User: The target is a response regulator from Cyclobacteriaceae: MLAFDSIVLIDDDPINNLINKRLLNRLNLCNEIAEFLEAENALKEIKRLDSDKRLLIFLDINMPIMNGWDFLKKYEQICSHRDDIILMLSSSIDYQDRKKSRMFKPVKGFIEKPLTNQKLFEILPEYVKNE

The starting minibinder is: MSRRRRRRFRNLFKNAFARLLYRRARSQSTPETVERELREMRAEMMRILRRYIRSGGGSSSLRFGLSSGPSTSELRRYVRRKYLMFAELLRADL

The predicted pose of the binder on its target:
Amino acid sequence: MLAFDSIVLIDDDPINNLINKRLLNRLNLCNEIAEFLEAENALKEIKRLDSDKRLLIFLDINMPIMNGWDFLKKYEQICSHRDDIILMLSSSIDYQDRKKSRMFKPVKGFIEKPLTNQKLFEILPEYVKNE
Amino acid sequence: MSRRRRRRFRNLFKNAFARLLYRRARSQSTPETVERELREMRAEMMRILRRYIRSGGGSSSLRFGLSSGPSTSELRRYVRRKYLMFAELLRADL
């Protein structure tokens, strides 16, 4: 039984999306992984999706134009009816960013890159098995 | 302009990663094959980076903060970070 209907990868670096997609496919969390290079395009697509769909969203912080924080603010305004899980991705540990991320209800974790199975298990043990 | 050049630079590497991941999916993961493929990927990434720099793709420093493009140091750090991400992915197969 699949834990999520879709995974959404939001990162302006196509190599990050390619590598993370390969990692996540091995976990069998869902049948579909969507990649977005721009936060605004991801937000538009999520808004169009049926609210019955449960998404696991990986959101990079540092993106041009609409960064991860801008995405979260807009998401709360227009997608608050959804029951999605958002995991923030950062290239470095920053205590203030980690603390700030906890102020957004759908955010369930803050992960320092690179994404790994172990880091996912630590944050979402009810969905990801420690192998 | 800076965004477009960054996108072009990153796209030079995307195909190399995609090709290696495709080949990887068709072979057994052993410590020996993983280390060989990491060496090959590093060599290919360095070849792509050197070609890009020789073509005038990088700058040694920022100037006035306007559309100066990434320095060669920034380009090298980017390549190293992507190599390390790729290495983590391959070693997870073991």

Reply: Every structure and outcome here comes from a prediction model, not from an experiment.

User: What do the binder edits Leu89→Arg and Ala92→Ile do?

Reply: They make it much less likely to bind, by the model. Leu89 lies against the target's Ile19, Arg22 and Leu23, while Ala92 grazes Arg26. After the edits, no reliable placement emerges. A positive charge near those arginines may be unwelcome, but neither edit is tested alone. The starting design remains the baseline.

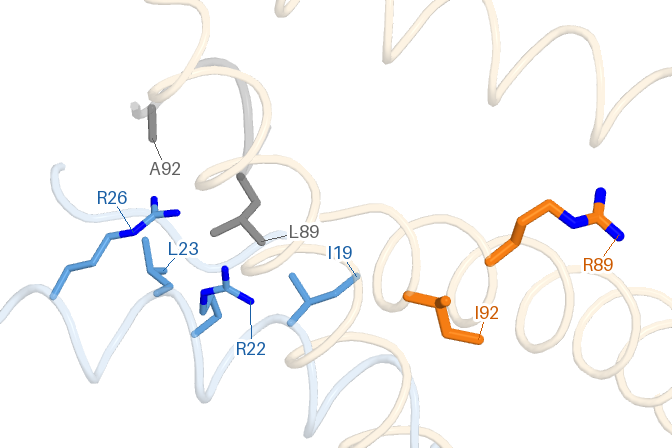
Leu89→Arg and Ala92→Ile, overlaid on the earlier pose near Ile19, Arg22, Leu23 and Arg26, with old side chains gray, new ones orange and target residues blue. In every panel, a dashed line is a polar contact in that particular model; the text follows the consensus of the predictions, so the two can differ.

User: What about Ala18→Glu, in the binder's first helix?

Reply: Predicted binding becomes more likely, and this is the new baseline. Alanine only brushes the target's Leu18, whereas glutamate rests against it, so the gain may come from reach rather than charge.

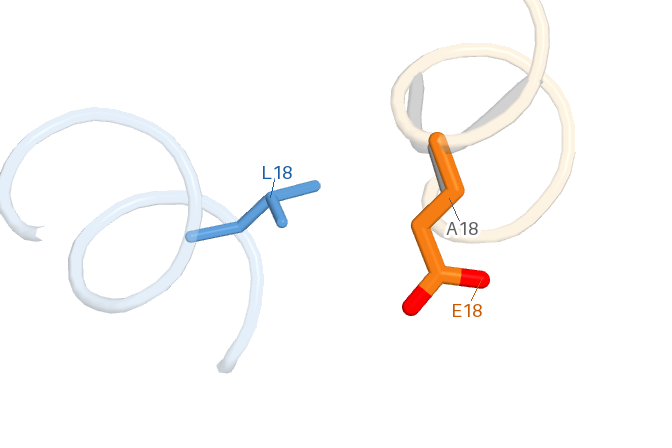
Ala18→Glu beside the target's Leu18.

User: And Arg10→Gln in the same helix?

Reply: The model sees about the same chance of binding. Arginine's salt bridges to the target's Asp12 and Asp13 give way to glutamine's contact with Pro14, so those bridges seem dispensable. Arg10 stays.

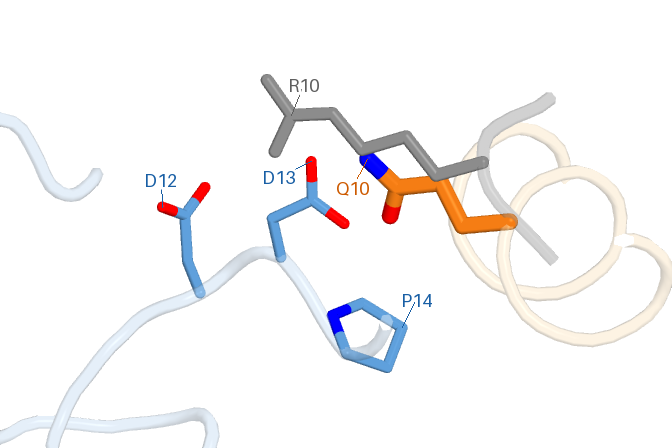
Arg10→Gln with the target's Asp12, Asp13 and Pro14.

User: How does Lys82→Leu, in the third helix, fare?

Reply: This variant is far less likely to bind, by the model, and is dropped. Lysine forms a salt bridge with the target's Asp13, hydrogen-bonds to Asn16 and leans on Ile15. Leucine cannot make the polar interactions, and the binder has no dependable position.

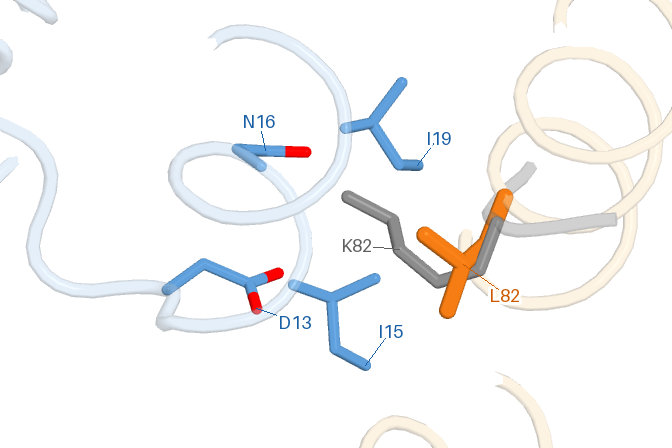
Lys82→Leu near the target's Asp13, Ile15, Asn16 and Ile19.

User: And Lys82→Gln?

Reply: Again the predicted chance of binding falls sharply, and the placement is uncertain. Glutamine can hydrogen-bond but is shorter and neutral, which suggests that lysine's charge and reach toward the target's Asp13 matter. Lys82 stays.

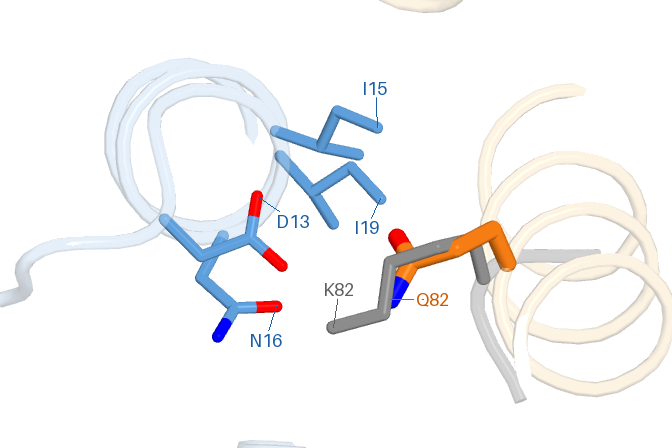
Lys82→Gln near the target's Asp13, Ile15, Asn16 and Ile19.

User: What happens with Phe17→Met in the first helix?

Reply: The design is more likely to bind, by the model, and becomes the baseline. Phenylalanine touches the target's Ile15 and Ile19; flexible methionine touches Ile15 and Leu18, perhaps fitting this hydrophobic patch better. The binder's Arg7 also reaches the target's Leu37, and Lys14 reaches Leu18, though Arg10 lets go of Asp13 and Met85 of Asn16.

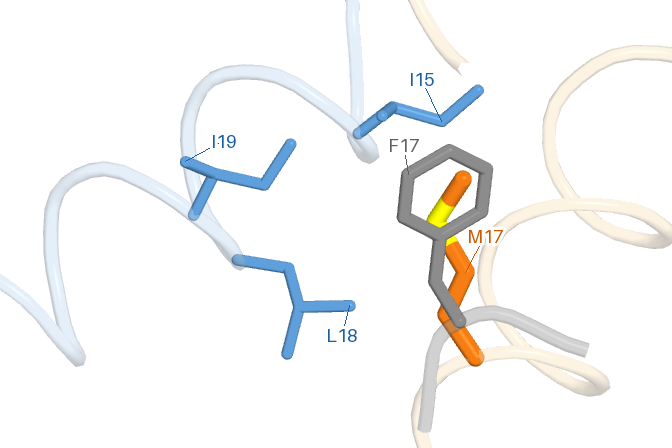
Phe17→Met among the target's Ile15, Leu18 and Ile19.

User: What does Arg8→Ser do?

Reply: It leaves predicted binding about as likely as before. Neither side chain at this first-helix position keeps hold of the target, though the binder shifts and its Arg7 leaves the target's Leu37. The baseline stands.

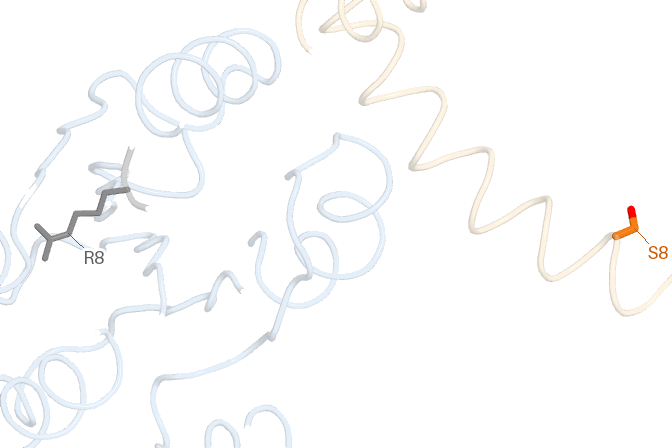
Arg8→Ser, with the old binder overlaid on the new pose and no target residue near enough to draw.

User: And Glu88→Arg, in the third helix?

Reply: By the model, binding is neither more nor less likely, so Glu88 stays. The binder sits differently, but neither residue makes lasting contact with the target, which may explain why reversing the charge matters little.

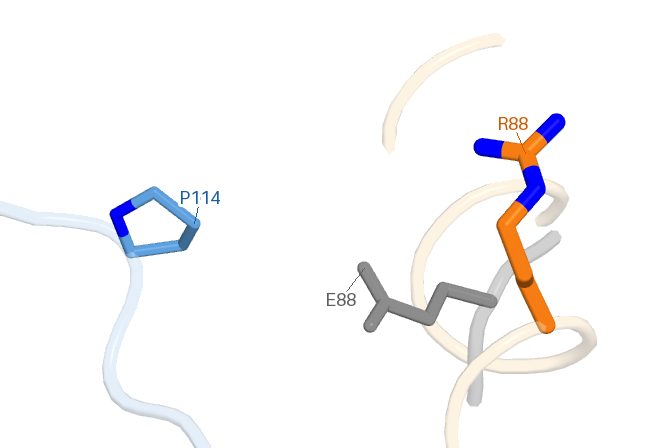
Glu88→Arg with the target's Pro114.

User: What about Glu18→Met together with Ala92→Trp?

Reply: The pair is much less likely to bind, by the model, and is discarded. The binder adopts another orientation, with position 18 leaving the target's Leu18 for Leu29, Phe121, Leu124 and Pro125. Trp92 loses alanine's faint contact with Arg26. Added hydrophobic bulk may favor a competing placement, but either edit could be responsible.

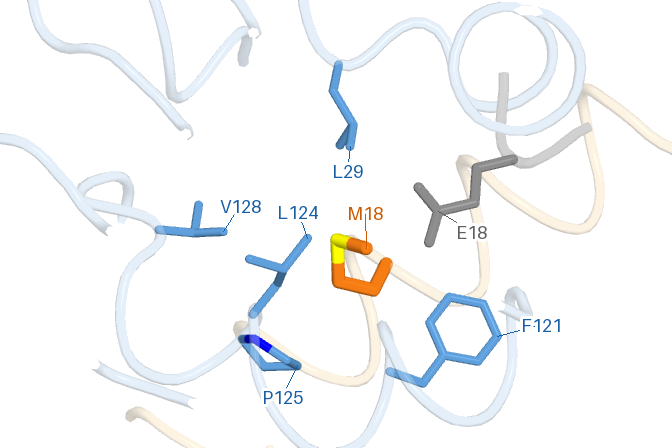
Glu18→Met near the target's Leu29, Phe121, Leu124, Pro125 and Val128, with the old binder overlaid on the new pose.

User: How does Lys14→Thr, in the first helix, turn out?

Reply: Binding becomes less likely in the prediction, so Lys14 stays. Lysine spans the target's Pro14 and Leu18, while threonine touches only Leu18, and the binder's Arg10 regains contact with Asp13. A side chain branched so near the backbone may suit this helical site poorly.

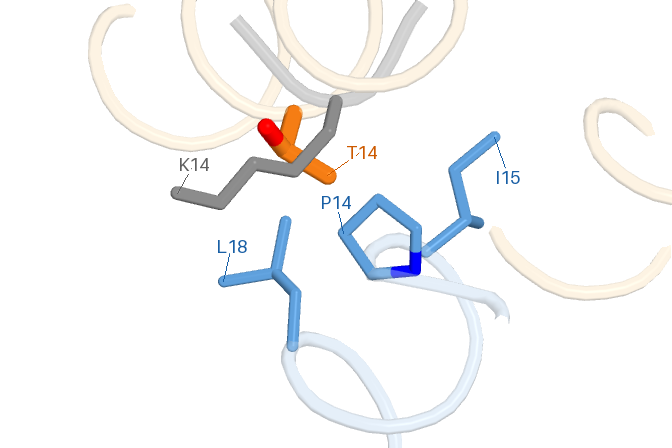
Lys14→Thr beside the target's Pro14, Ile15 and Leu18.

User: What do Phe13→Leu and Leu89→Tyr do together?

Reply: They give a design more likely to bind, by the model, and both enter the baseline. Leu13 preserves phenylalanine's contact with the target's Ile15. Tyr89 still meets Ile19 and Arg22, and lies against Arg26 in place of a backbone hydrogen bond. The binder's Phe86 gains contact with Ile19, and Asp93 settles against Arg26. Aromatic rings often pair well with arginine, but the credit cannot be divided between the edits.

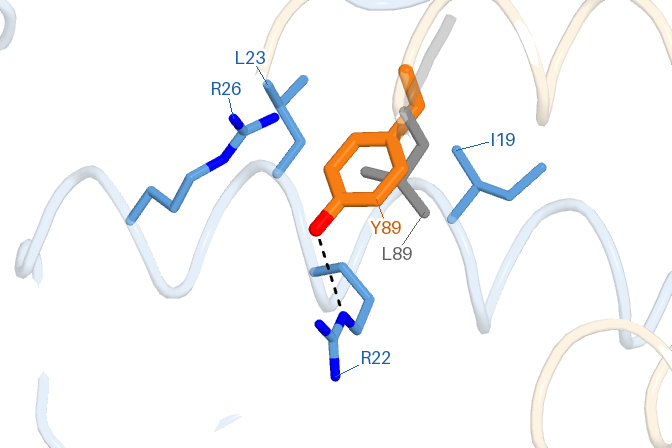
Leu89→Tyr among the target's Ile19, Arg22, Leu23 and Arg26.

User: And Pro70→Ala with Met85→Leu?

Reply: The predicted likelihood of binding hardly moves, and neither edit is kept. Position 70 sits in a binder loop, with no stable target contact either way. Leu85 retains methionine's contact with the target's Ile19 and adds Pro114, without evident benefit.

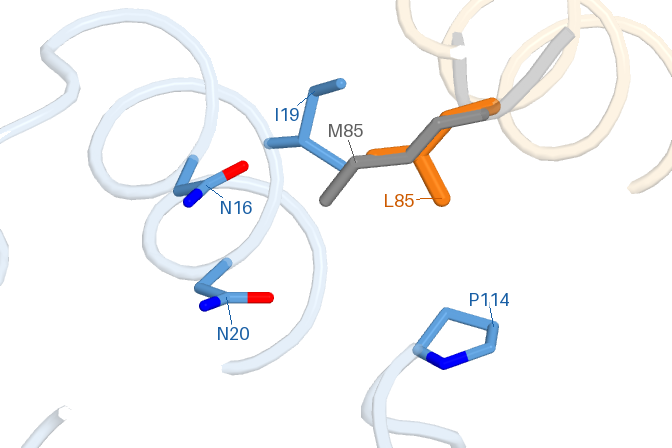
Met85→Leu near the target's Asn16, Ile19, Asn20 and Pro114.

User: What about Val34→Ile, in the second helix?

Reply: It is about as likely to bind as the baseline, by the model. Neither residue engages the target, although the binder's Asp93 lies less closely against the target's Arg26. Val34 stays.

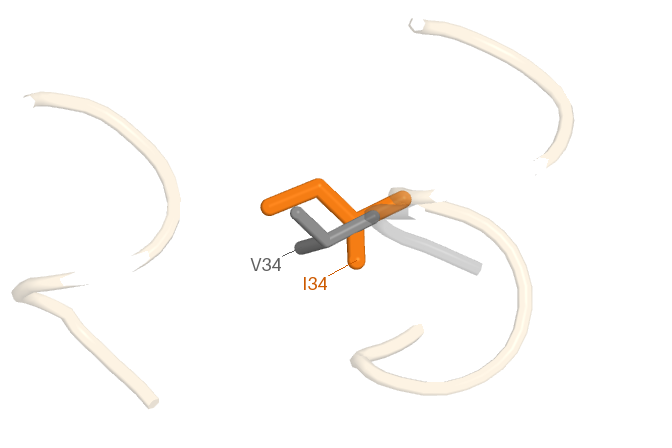
Val34→Ile, with no target residue near enough to draw.

User: What if Met17→Phe and Tyr89→Leu restore those starting residues?

Reply: The model rates this as less likely to bind, so Met17 and Tyr89 stay. Phe17 touches the target's Ile15 and Leu18 just as methionine does, while Leu89 trades Arg26 for Leu23. The binder's Lys14 loses Leu18, and Asp93 gains a salt bridge to Arg22 but eases away from Arg26. This fits the earlier gains without separating the edits.

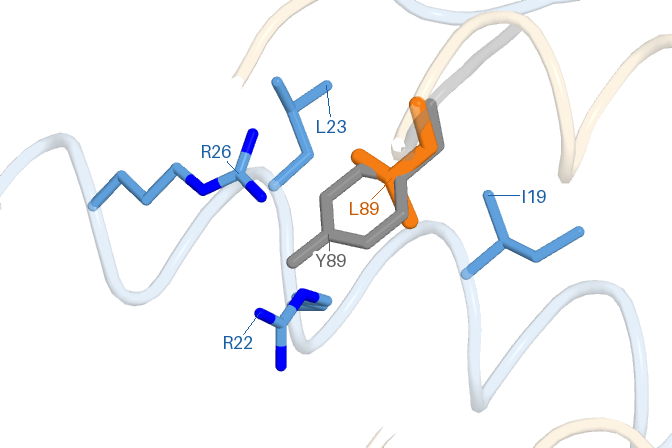
Tyr89→Leu among the target's Ile19, Arg22, Leu23 and Arg26.

User: How about Tyr78→Asp, in the third helix?

Reply: The modelled chance of binding drops steeply, and the edit is rejected. Tyrosine rests against the target's Asp13 and hydrogen-bonds to it; aspartate instead puts a negative charge beside it, probably causing repulsion. The binder's Lys82 also loses its hydrogen bond to Asn16, and a regained salt bridge from Arg10 to Asp13 does not compensate.

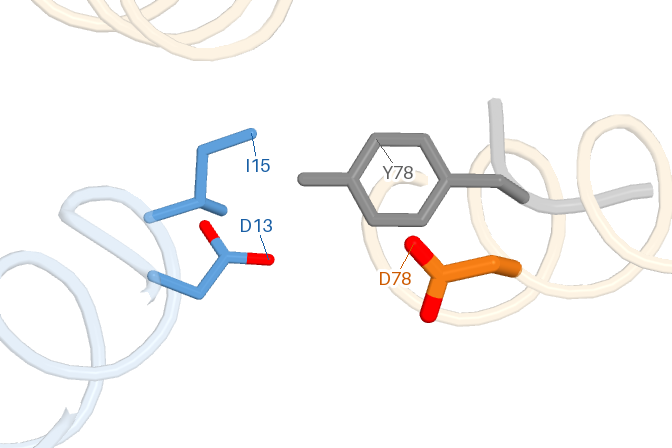
Tyr78→Asp beside the target's Asp13 and Ile15.

User: And Arg10→Gln combined with Lys14→Ala?

Reply: By the model, the chance of binding is essentially unchanged, so the baseline holds. Gln10 keeps contact with the target's Pro14 but gives up Asp13 and the Asp12 salt bridge. Ala14 merely skims Ile15 and Leu18, where lysine covers Pro14 and Leu18. Lost contact alone therefore seems not to explain threonine's result. Alanine's greater comfort in helices might, though the surrounding sequence differs too.

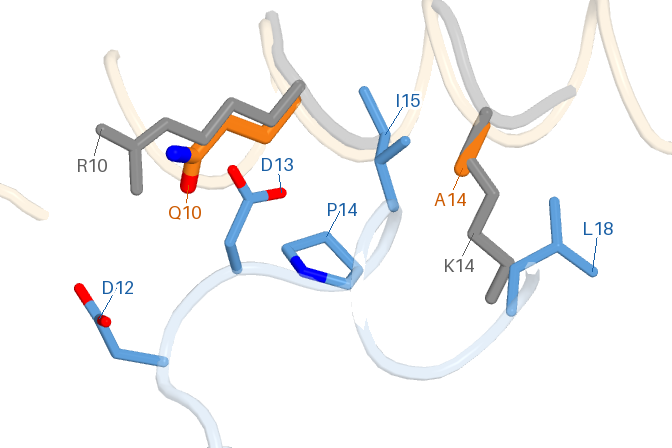
Arg10→Gln and Lys14→Ala near the target's Asp12, Asp13, Pro14, Ile15 and Leu18.

User: What does Ala25→Glu, in the first helix, do?

Reply: Predicted binding stays about as likely, and the edit is not kept. Alanine makes no lasting target contact, whereas glutamate forms a salt bridge with the target's Arg22. The contacts do not explain why this brings no gain.

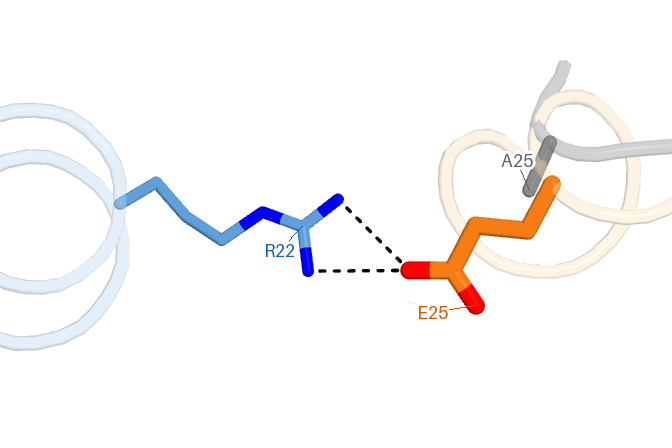
Ala25→Glu beside the target's Arg22.

User: Which design is best overall?

Reply: The one carrying Phe13→Leu, Phe17→Met, Ala18→Glu and Leu89→Tyr. By the model, it is far more likely to bind than the start, and its interface is confidently predicted. Its sequence is: MSRRRRRRFRNLLKNAMERLLYRRARSQSTPETVERELREMRAEMMRILRRYIRSGGGSSSLRFGLSSGPSTSELRRYVRRKYLMFAEYLRADL

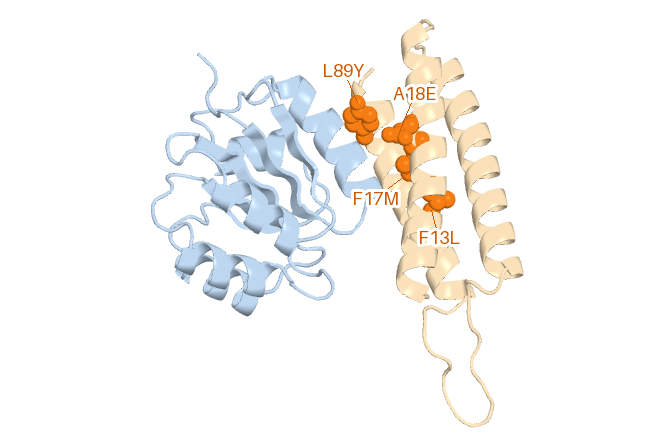
The final complex, with the target pale blue, the binder pale orange and side chains that differ from the start as orange spheres.

User: What does this target want from a binder?

Reply: The predictions favor a polar anchor at the target's Asp13: the binder's long, positive Lys82, which also reaches Asn16, and its hydrogen-bonding Tyr78. They favor covering the target's hydrophobic Ile15, Leu18 and Ile19 with the binder's Leu13, Met17, Met85 and Phe86, helped by the carbon chain of Glu18. At the target's Arg22 and Arg26, the preferred design places aromatic Tyr89, with acidic Asp93 bridging to Arg26. Salt bridges from binder positions 10 and 25 appear optional.

The predictions argue against leucine or glutamine at binder position 82, a negative charge at 78 and threonine at 14. They also disfavor Arg89 with Ile92 and Met18 with Trp92, though only as pairs.